Shaping a minibinder against CheW

The surface that this binder covers on the chemotaxis protein CheW, from Clostridiaceae, is assembled from strands, short helical stretches and the loops between them. The binder is a 68-residue miniprotein that starts out with its first helix laid across this surface. All structures here are computed, and every effect comes from comparing predicted interfaces, so nothing has been measured.

The target sequence, which may be a single domain of the protein: MSTAGIDDRKVVVFKIGNEEYATNIGQVERILEFQKITKIPDAPDYLKGVTNCLGRIVPVIDLKKRFGLSDTNVSEGSKIIIAKQDQGDIGLIVDTVSEVIDISDEMMTPPPEIIVGIVKKYIKGLINMDTRIIINLNLGRILSFGEREAIEEMIN

The starting binder: GKKMTEEQFAPNLLVIYRKFLIAFKKFMKKAKKSGGPTKENIEELMKDFQKLFNELEKLVEKFIKDNQ

Here is the predicted structure of the unmutated complex.
Amino acid sequence: MSTAGIDDRKVVVFKIGNEEYATNIGQVERILEFQKITKIPDAPDYLKGVTNCLGRIVPVIDLKKRFGLSDTNVSEGSKIIIAKQDQGDIGLIVDTVSEVIDISDEMMTPPPEIIVGIVKKYIKGLINMDTRIIINLNLGRILSFGEREAIEEMIN
Amino acid sequence: GKKMTEEQFAPNLLVIYRKFLIAFKKFMKKAKKSGGPTKENIEELMKDFQKLFNELEKLVEKFIKDNQ
């Protein structure tokens, strides 16, 4: 078993409100404590702004706005997950980062077929753990190529 | 607040679906511990389901309204 196989089976679990999400550990570059996010004028509502990650300017995304999720107030957020994406890192503001777990194929179920065509871009499936159901995200695909290009032009 | 697009409807539906699954898994776990479902287990499940059906109704109504 290679290290790549271990990375494929480990996920970082995080919370936004009462909802649990996860992403493959190999997609996470770094987890930052909350720090100041500089707003960009006229940005889309899902773009909180930018933050400094080790000298690099990283756009920070509000997942609730990106997906139009419920009105659960996110506090200022306790953490920023820096995720790898083809055109550079992105940040995801989250309430907590709770654990790293090993997952198996038996724990995974696909999203319902009636919506899979839409969510498959950025949702890998559901992780079943005891009474928990965790939404497994592909953070590398949270933004389309066009959305990422638009954000990069606002930053530069 | 803004209009709900199809790309926003789908993840919202998935979140509600997840909540239904959690409610049912909790019920099954408690019923197993009790040697079968109890009145309290069933009442809790029904309460959870009623809340989730209300959430689903609101989601569907908003999507239909926003895409007329």

The early turns of the binder's helix face the target's F67, G68, I115 and I118. The middle passes the target's E19, L126 and I133, and the later turns reach its loop at D130 and T131. Each round makes one replacement in the working design, meaning the best binder so far, and compares the variant with it.

1. Does A10Q bring a gain, a loss or no change in predicted binding? A large loss. The binder's A10 rests its methyl group against the target's I115 and I118, and with glutamine there the complex can no longer be modelled reliably. A longer, polar side chain may be awkward beside these isoleucines in the present design, though there are no trustworthy new contacts to confirm it.

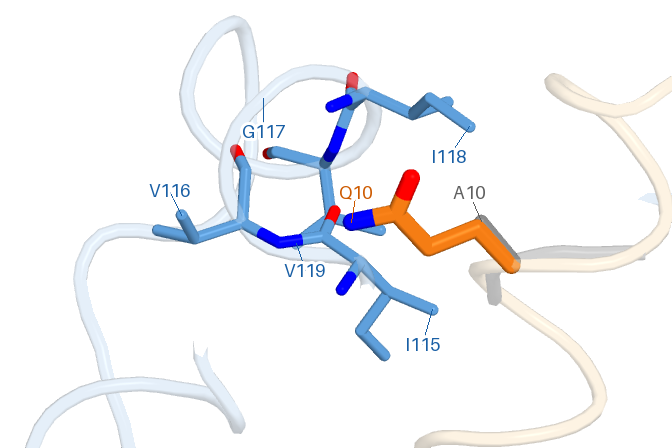
A10Q, with the variant laid onto the earlier design's pose near the target's I115, I118 and V119; in all close-ups the old side chain is gray, the new one orange and the target's residues blue. Only one of the repeated predictions is pictured each time, with dashes for its possible hydrogen bonds; the text counts only contacts that most of the models share.

2. Is the K25W variant a predicted improvement over the working design? No, it is a step backward. The binder's K25 hydrogen-bonds to the backbone of the target's D130 and lies along T131 and I133. Tryptophan trades that flexible, amine-tipped chain for a rigid ring system, which probably cannot do both jobs. The variant's position on the target is left uncertain.

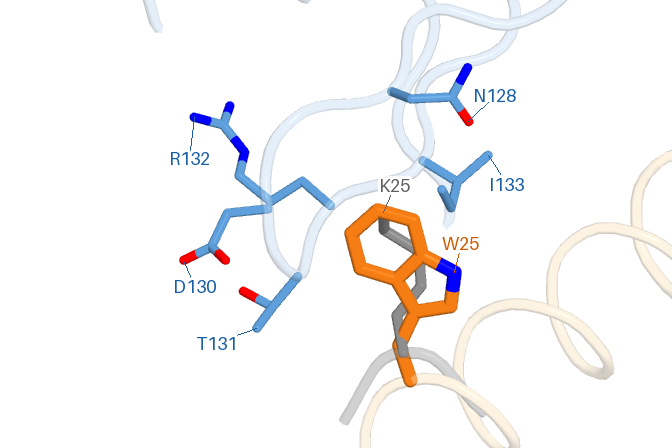
K25W beside the target's D130, T131 and I133.

3. Would the A10K variant be expected to bind the target less well than the working design? Yes, much less well. Lysine brings length and a positive charge to the spot where alanine meets the target's I115 and I118, and no dependable binding arrangement emerges. Sheltering a charge among hydrocarbon side chains is costly, which may contribute.

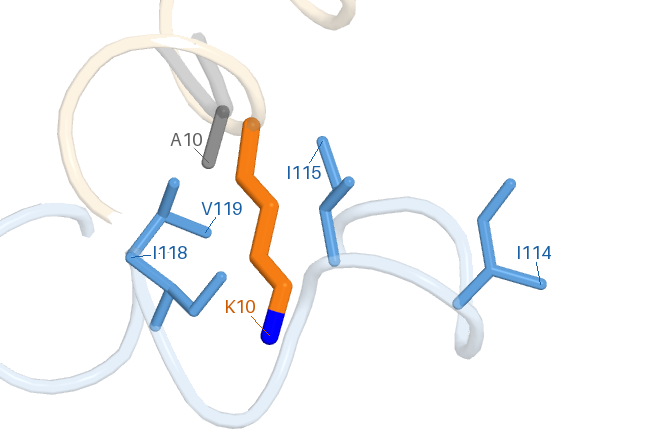
A10K, laid onto the earlier design's pose, with the target's I114, I115, I118 and V119.

4. What does L14R do to predicted binding: raise it, lower it or leave it alone? It lowers it sharply. The binder's L14 nestles among the target's I115, I123, L126 and I135, a thoroughly hydrophobic cluster. The arginine variant cannot be placed with confidence, plausibly because its charged tip would have to shed water without finding a partner among these side chains.

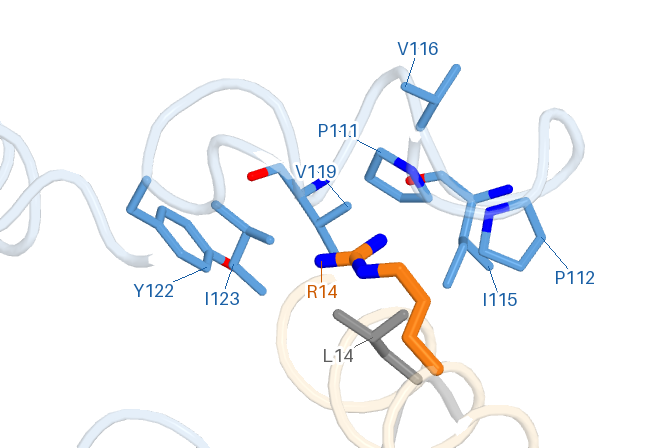
L14R, laid onto the earlier design's pose, among the target's P111, I115, V119 and I123.

5. Does Y17I improve on the working design in the prediction? No, it sets it back. The ring of the binder's Y17 lies against the target's P112 and L126, and aromatic faces often pair well with proline. Isoleucine is hydrophobic too, but shorter and branched, so it may fail to span that surface. How this variant would sit remains unclear.

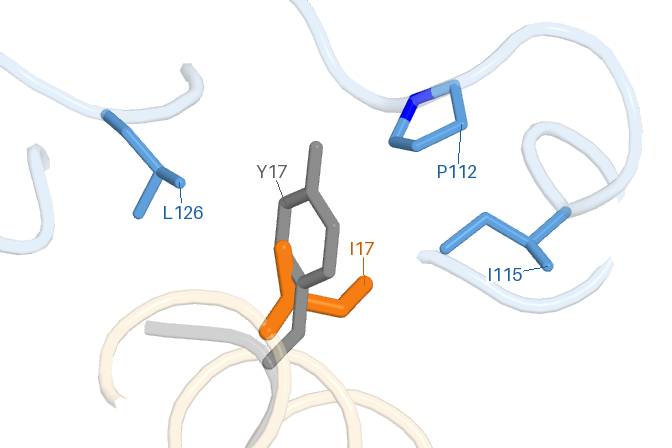
Y17I next to the target's P112, I115 and L126.

6. Is the A10S variant predicted to bind more weakly than the working design? Yes, far more weakly. Serine adds only a hydroxyl to the alanine that touches the target's I115 and I118, yet the modelled complex becomes unreliable. Bulk alone therefore seems not to explain the results at binder position 10. Glutamine, lysine and serine are all polar, which suggests that this version of the binder depends on a nonpolar contact there.

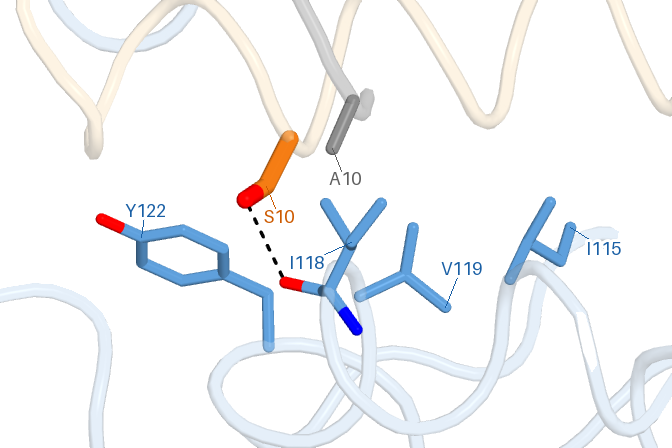
A10S with the target's I115, I118, V119 and Y122.

7. Is a gain, a loss or no change in binding expected from K19R? A gain. The binder's K19 forms a salt bridge with the target's E19, which happens to share its number, and arginine keeps that bridge. Elsewhere, the binder's L13 comes into contact with the target's I115. Arginine's flat guanidinium group can pair with a carboxylate especially well, which may account for the benefit. K19R joins the working design.

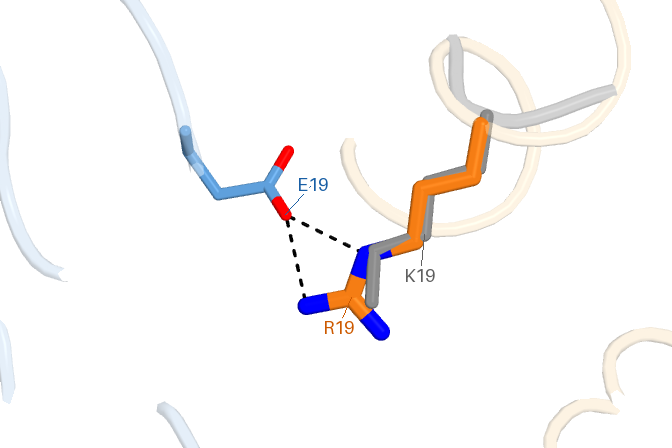
K19R facing the target's E19.

8. Is the R18K variant modelled as a better binder than the working design? No, as a worse one. The binder's R18 leans on the target's E19, I133 and I135, forms a salt bridge with E19 and hydrogen-bonds to the backbone of I133. Lysine keeps most of this, giving up the close packing against E19 but adding a hydrogen bond to the backbone of the target's E20. New salt bridges also link the binder's K2 and E7 to the target's D45 and R66, respectively. These contacts do not explain the decline.

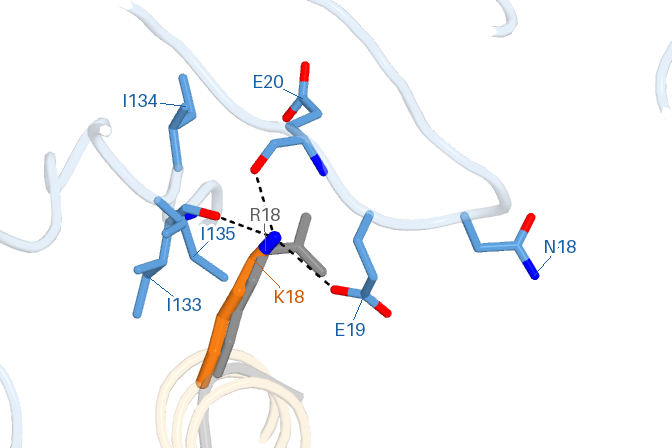
R18K among the target's E19, E20, I133 and I135.

9. Would R18S be expected to weaken binding relative to the working design? No, the variant is predicted to bind better. Serine gives up the arginine's salt bridge, its backbone hydrogen bond and its contact with the target's I135, and only touches I133. Since lysine does worse than arginine and serine better, a long cation may cost more to accommodate here than its bonds repay, particularly with the binder's R19 already engaging the target's E19. That is a guess, as the contacts alone would suggest a loss. R18S is carried forward alongside K19R.

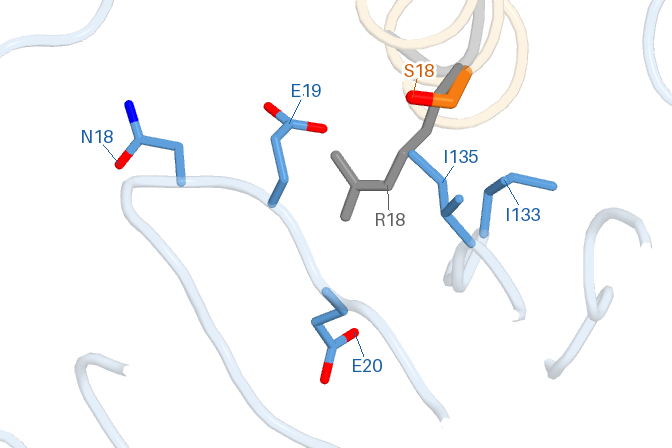
R18S with the target's E19, I133 and I135.

10. Does predicted binding rise, fall or hold steady with K25L? It falls steeply. In the working design, the binder's K25 runs past the target's N128, T131 and I133 and still hydrogen-bonds to the backbone of D130. Leucine offers hydrocarbon surface but has no side-chain donor, and the variant finds no convincing placement. A greasy side chain apparently is not enough at this loop.

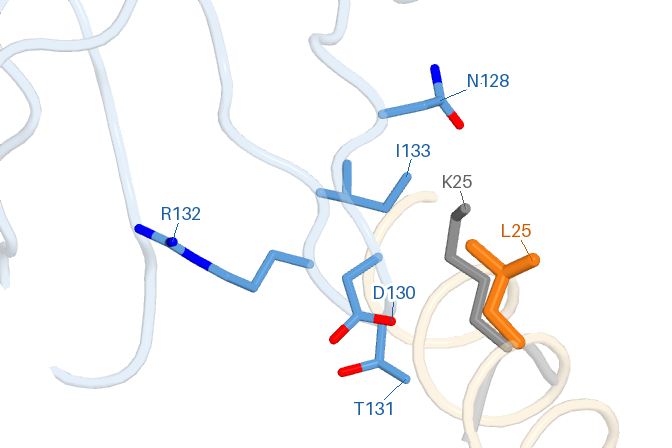
K25L, laid onto the earlier design's pose, near the target's N128, D130, T131 and I133.

11. Is the I22F variant a computed improvement in binding? No, it is a long step backward. The binder's I22 sits against the target's I133, whereas phenylalanine meets T131 instead. The binder's K26 then loses touch with T131, and its K29 loses the salt bridge to the target's D130. The larger ring seems to forfeit a good hydrophobic match and to displace its neighbours from the loop.

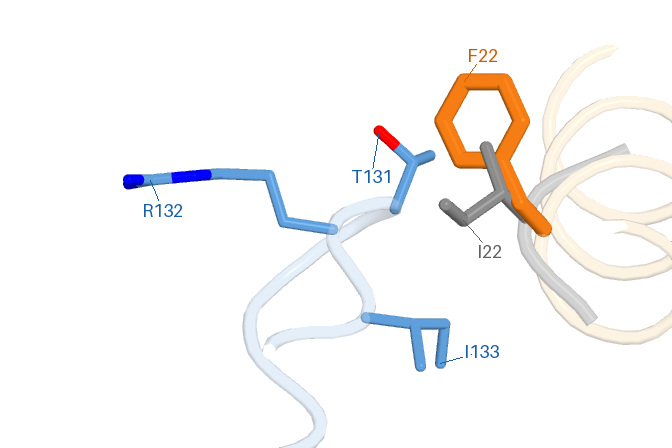
I22F beside the target's T131, R132 and I133.

12. Would the K25Y variant bind less well than the working design, according to the prediction? Yes, by a wide margin. Lysine's hydrogen bond to the backbone of the target's D130 and its contacts with N128, T131 and I133 give way to a complex too uncertain to interpret. Tyrosine can donate a hydrogen bond, but only from the end of a stiff ring. With tryptophan and leucine also losing ground, binder position 25 appears to need a slender, flexible chain with a polar or charged tip.

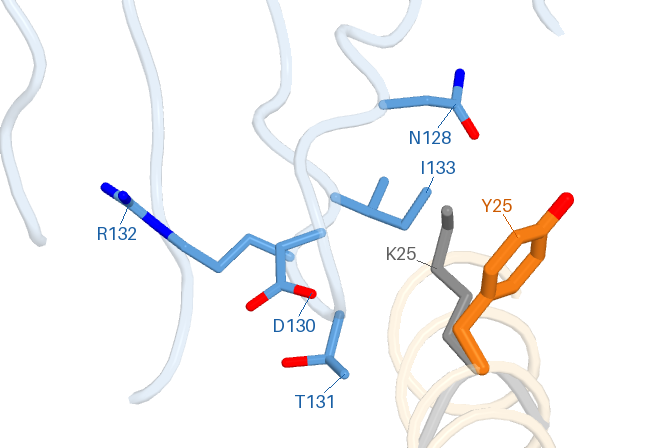
K25Y, laid onto the earlier design's pose, with the target's N128, D130, T131 and I133.

13. Should we expect a gain, a loss or no change in binding from E7L? A large predicted loss. The binder's E7, which forms a salt bridge with the target's K121 in the starting design, by now only grazes I118, K121 and Y122. Leucine merely brushes I118 and Y122. Such faint contacts do not account for so large an effect, although losing a negative charge near the target's K121 could play a part.

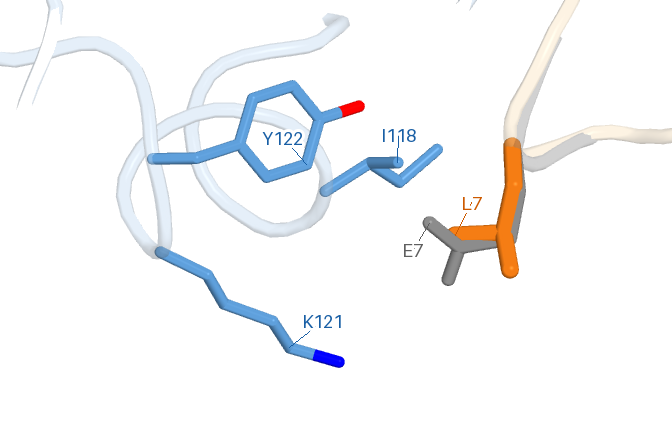
E7L near the target's I118, K121 and Y122.

14. Does L14V make a better predicted binder than the working design? No, a much poorer one. The binder's L14 now contacts the target's P111, I115, I123 and L126. The shorter valine keeps I123 and picks up V119 but lets go of the rest, and a new hydrogen bond from the binder's E7 to the target's Y122 does not make up for it. Taken with the arginine result, this suggests that the site needs both hydrophobic character and leucine's reach.

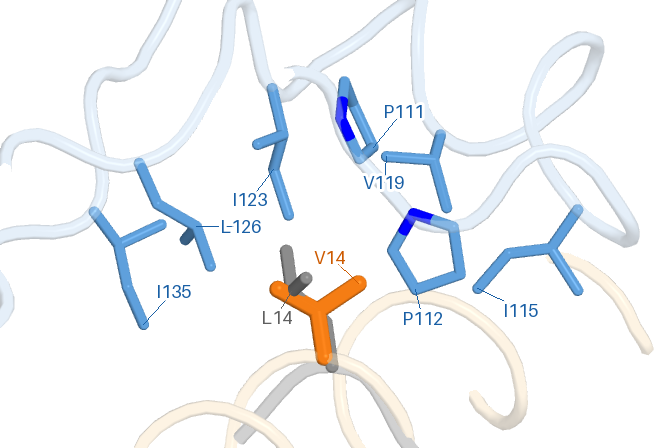
L14V among the target's P111, I115, V119, I123 and L126.

15. Is weaker binding expected from the R19L variant? Yes, much weaker. The binder's R19 lies against the target's E19 and forms a salt bridge with it, while leucine hardly reaches that glutamate. Elsewhere, the binder's Q8 leaves the target's G68, its E7 gains a hydrogen bond to Y122, and its P11 meets V119. Arginine ranks above lysine here and far above leucine, so the charge pair is the likeliest thing that matters.

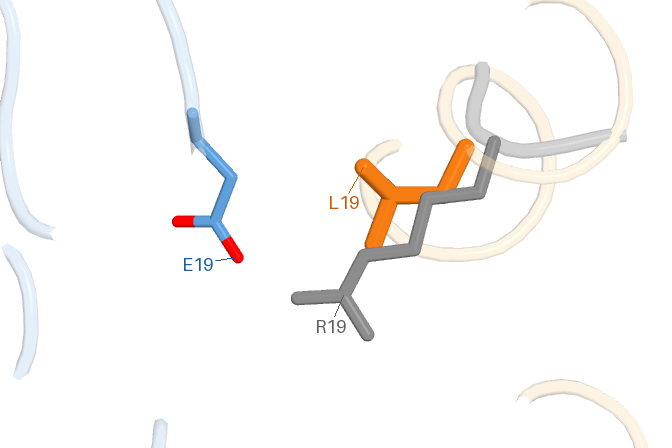
R19L opposite the target's E19.

16. Does N12M amount to a gain, a loss or no change in modelled binding? A loss. The binder's N12 hydrogen-bonds to the backbone of the target's F67 and G68 and rests against L69. Methionine only touches G68. Exposed backbone offers polar groups that a small amide can satisfy, so the missing hydrogen bonds are the probable cause.

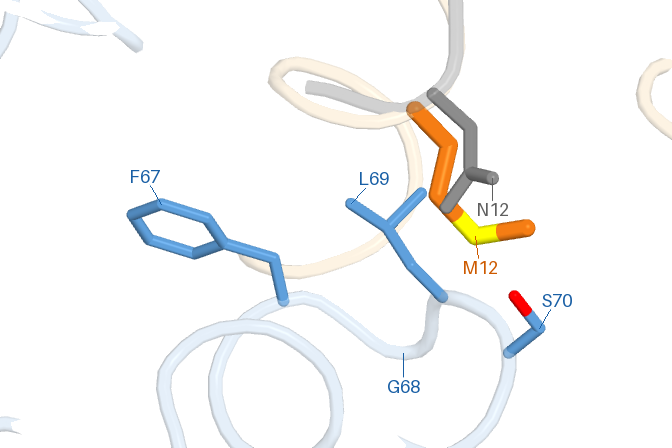
N12M alongside the target's F67, G68, L69 and S70.

17. Is the P11I variant an improvement over the working design in predicted binding? Yes, an improvement. The binder's P11 touches the target's F67, and isoleucine keeps that contact while also reaching Y122. The binder's E7 settles against the target's I118 and Y122 too, and hydrogen-bonds to the tyrosine. A larger hydrophobic side chain plausibly fills the space by these aromatic residues, and removing proline restores a backbone amide that may steady the helix. P11I enters the working design with K19R and R18S.

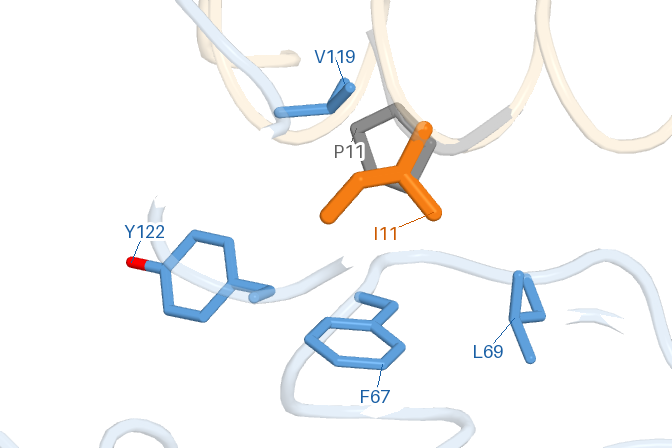
P11I with the target's F67, L69, V119 and Y122.

18. With isoleucine now at binder position 11, would the I22F variant be expected to bind less well than the working design? Yes, far less well. As in round 11, phenylalanine trades the contact with the target's I133 for one with T131, and the binder's K26 loses its hold on T131. The K29 salt bridge is not among the losses this time, which points to the shared disturbance around the target's I133 and T131 as the likelier problem.

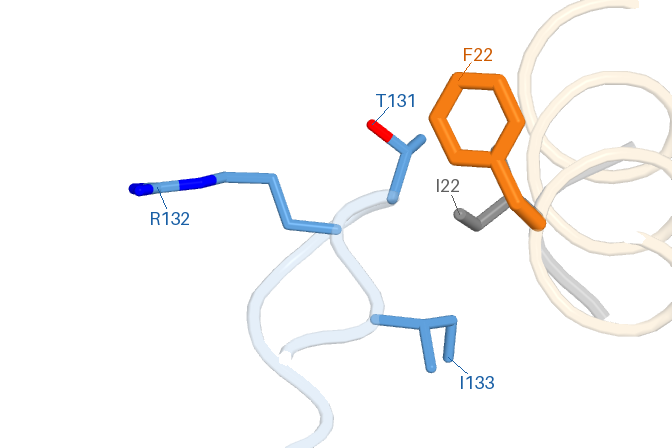
I22F in the updated design, near the target's T131, R132 and I133.

19. In the present working design, does A10Q give a predicted gain, a loss or no change? Essentially no change. In place of alanine's contacts with the target's I115 and I118, glutamine hydrogen-bonds to the backbone of I118 and V119 and lies against V119. The binder's E7 gains a salt bridge with the target's R66, and its L13 and L14 pick up I115 and I135, respectively. Against that, the binder's I11 loses the target's Y122, and L14 loses P111 and L126. These shifts seem to cancel, and alanine stays. The same replacement is very costly in round 1, so its effect depends on the rest of the binder, though none of the intervening replacements can be singled out as the reason.

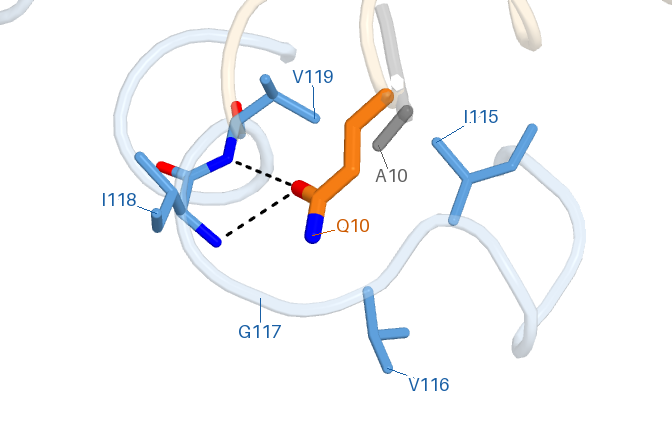
A10Q in the updated design, with the target's I115, G117, I118 and V119.

The best design overall comes from round 17 and carries P11I, R18S and K19R. Its interface is modelled with confidence, and it is predicted to bind far better than the starting design.

The final binder: GKKMTEEQFAINLLVIYSRFLIAFKKFMKKAKKSGGPTKENIEELMKDFQKLFNELEKLVEKFIKDNQ

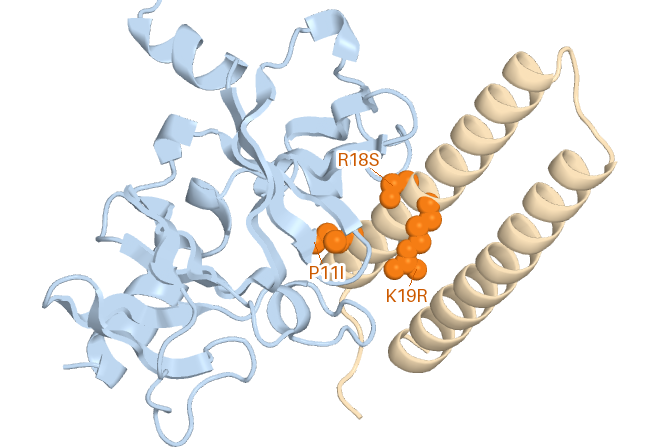
The whole final complex, with the target in pale blue, the binder in pale orange and the side chains that differ from the start as orange spheres.

What does this target want from a binder? The predictions favor a helix with well-fitted hydrophobic side chains along its contact face. Leucine at binder position 14 reaches the target's P111, I115, I123 and L126, where neither arginine nor the shorter valine serves. Isoleucine at 11 meets the target's F67 and Y122, and tyrosine at 17 covers P112 and L126 better than isoleucine appears to. At 22, isoleucine suits the target's I133 and phenylalanine is best avoided. Alanine is the safest choice at 10, since polar replacements fare very poorly in the starting design and glutamine only breaks even later.

Around that core, the predictions favor particular polar side chains: asparagine at binder position 12 for the backbone of the target's F67 and G68, arginine at 19 for the target's E19, lysine at 25 for the loop at D130 and T131, and glutamate at 7 near K121 and Y122. Every hydrophobic or aromatic replacement tried at these positions lowers predicted binding. At binder position 18, a small serine is favored over arginine or lysine, even though both longer side chains form a salt bridge that serine cannot.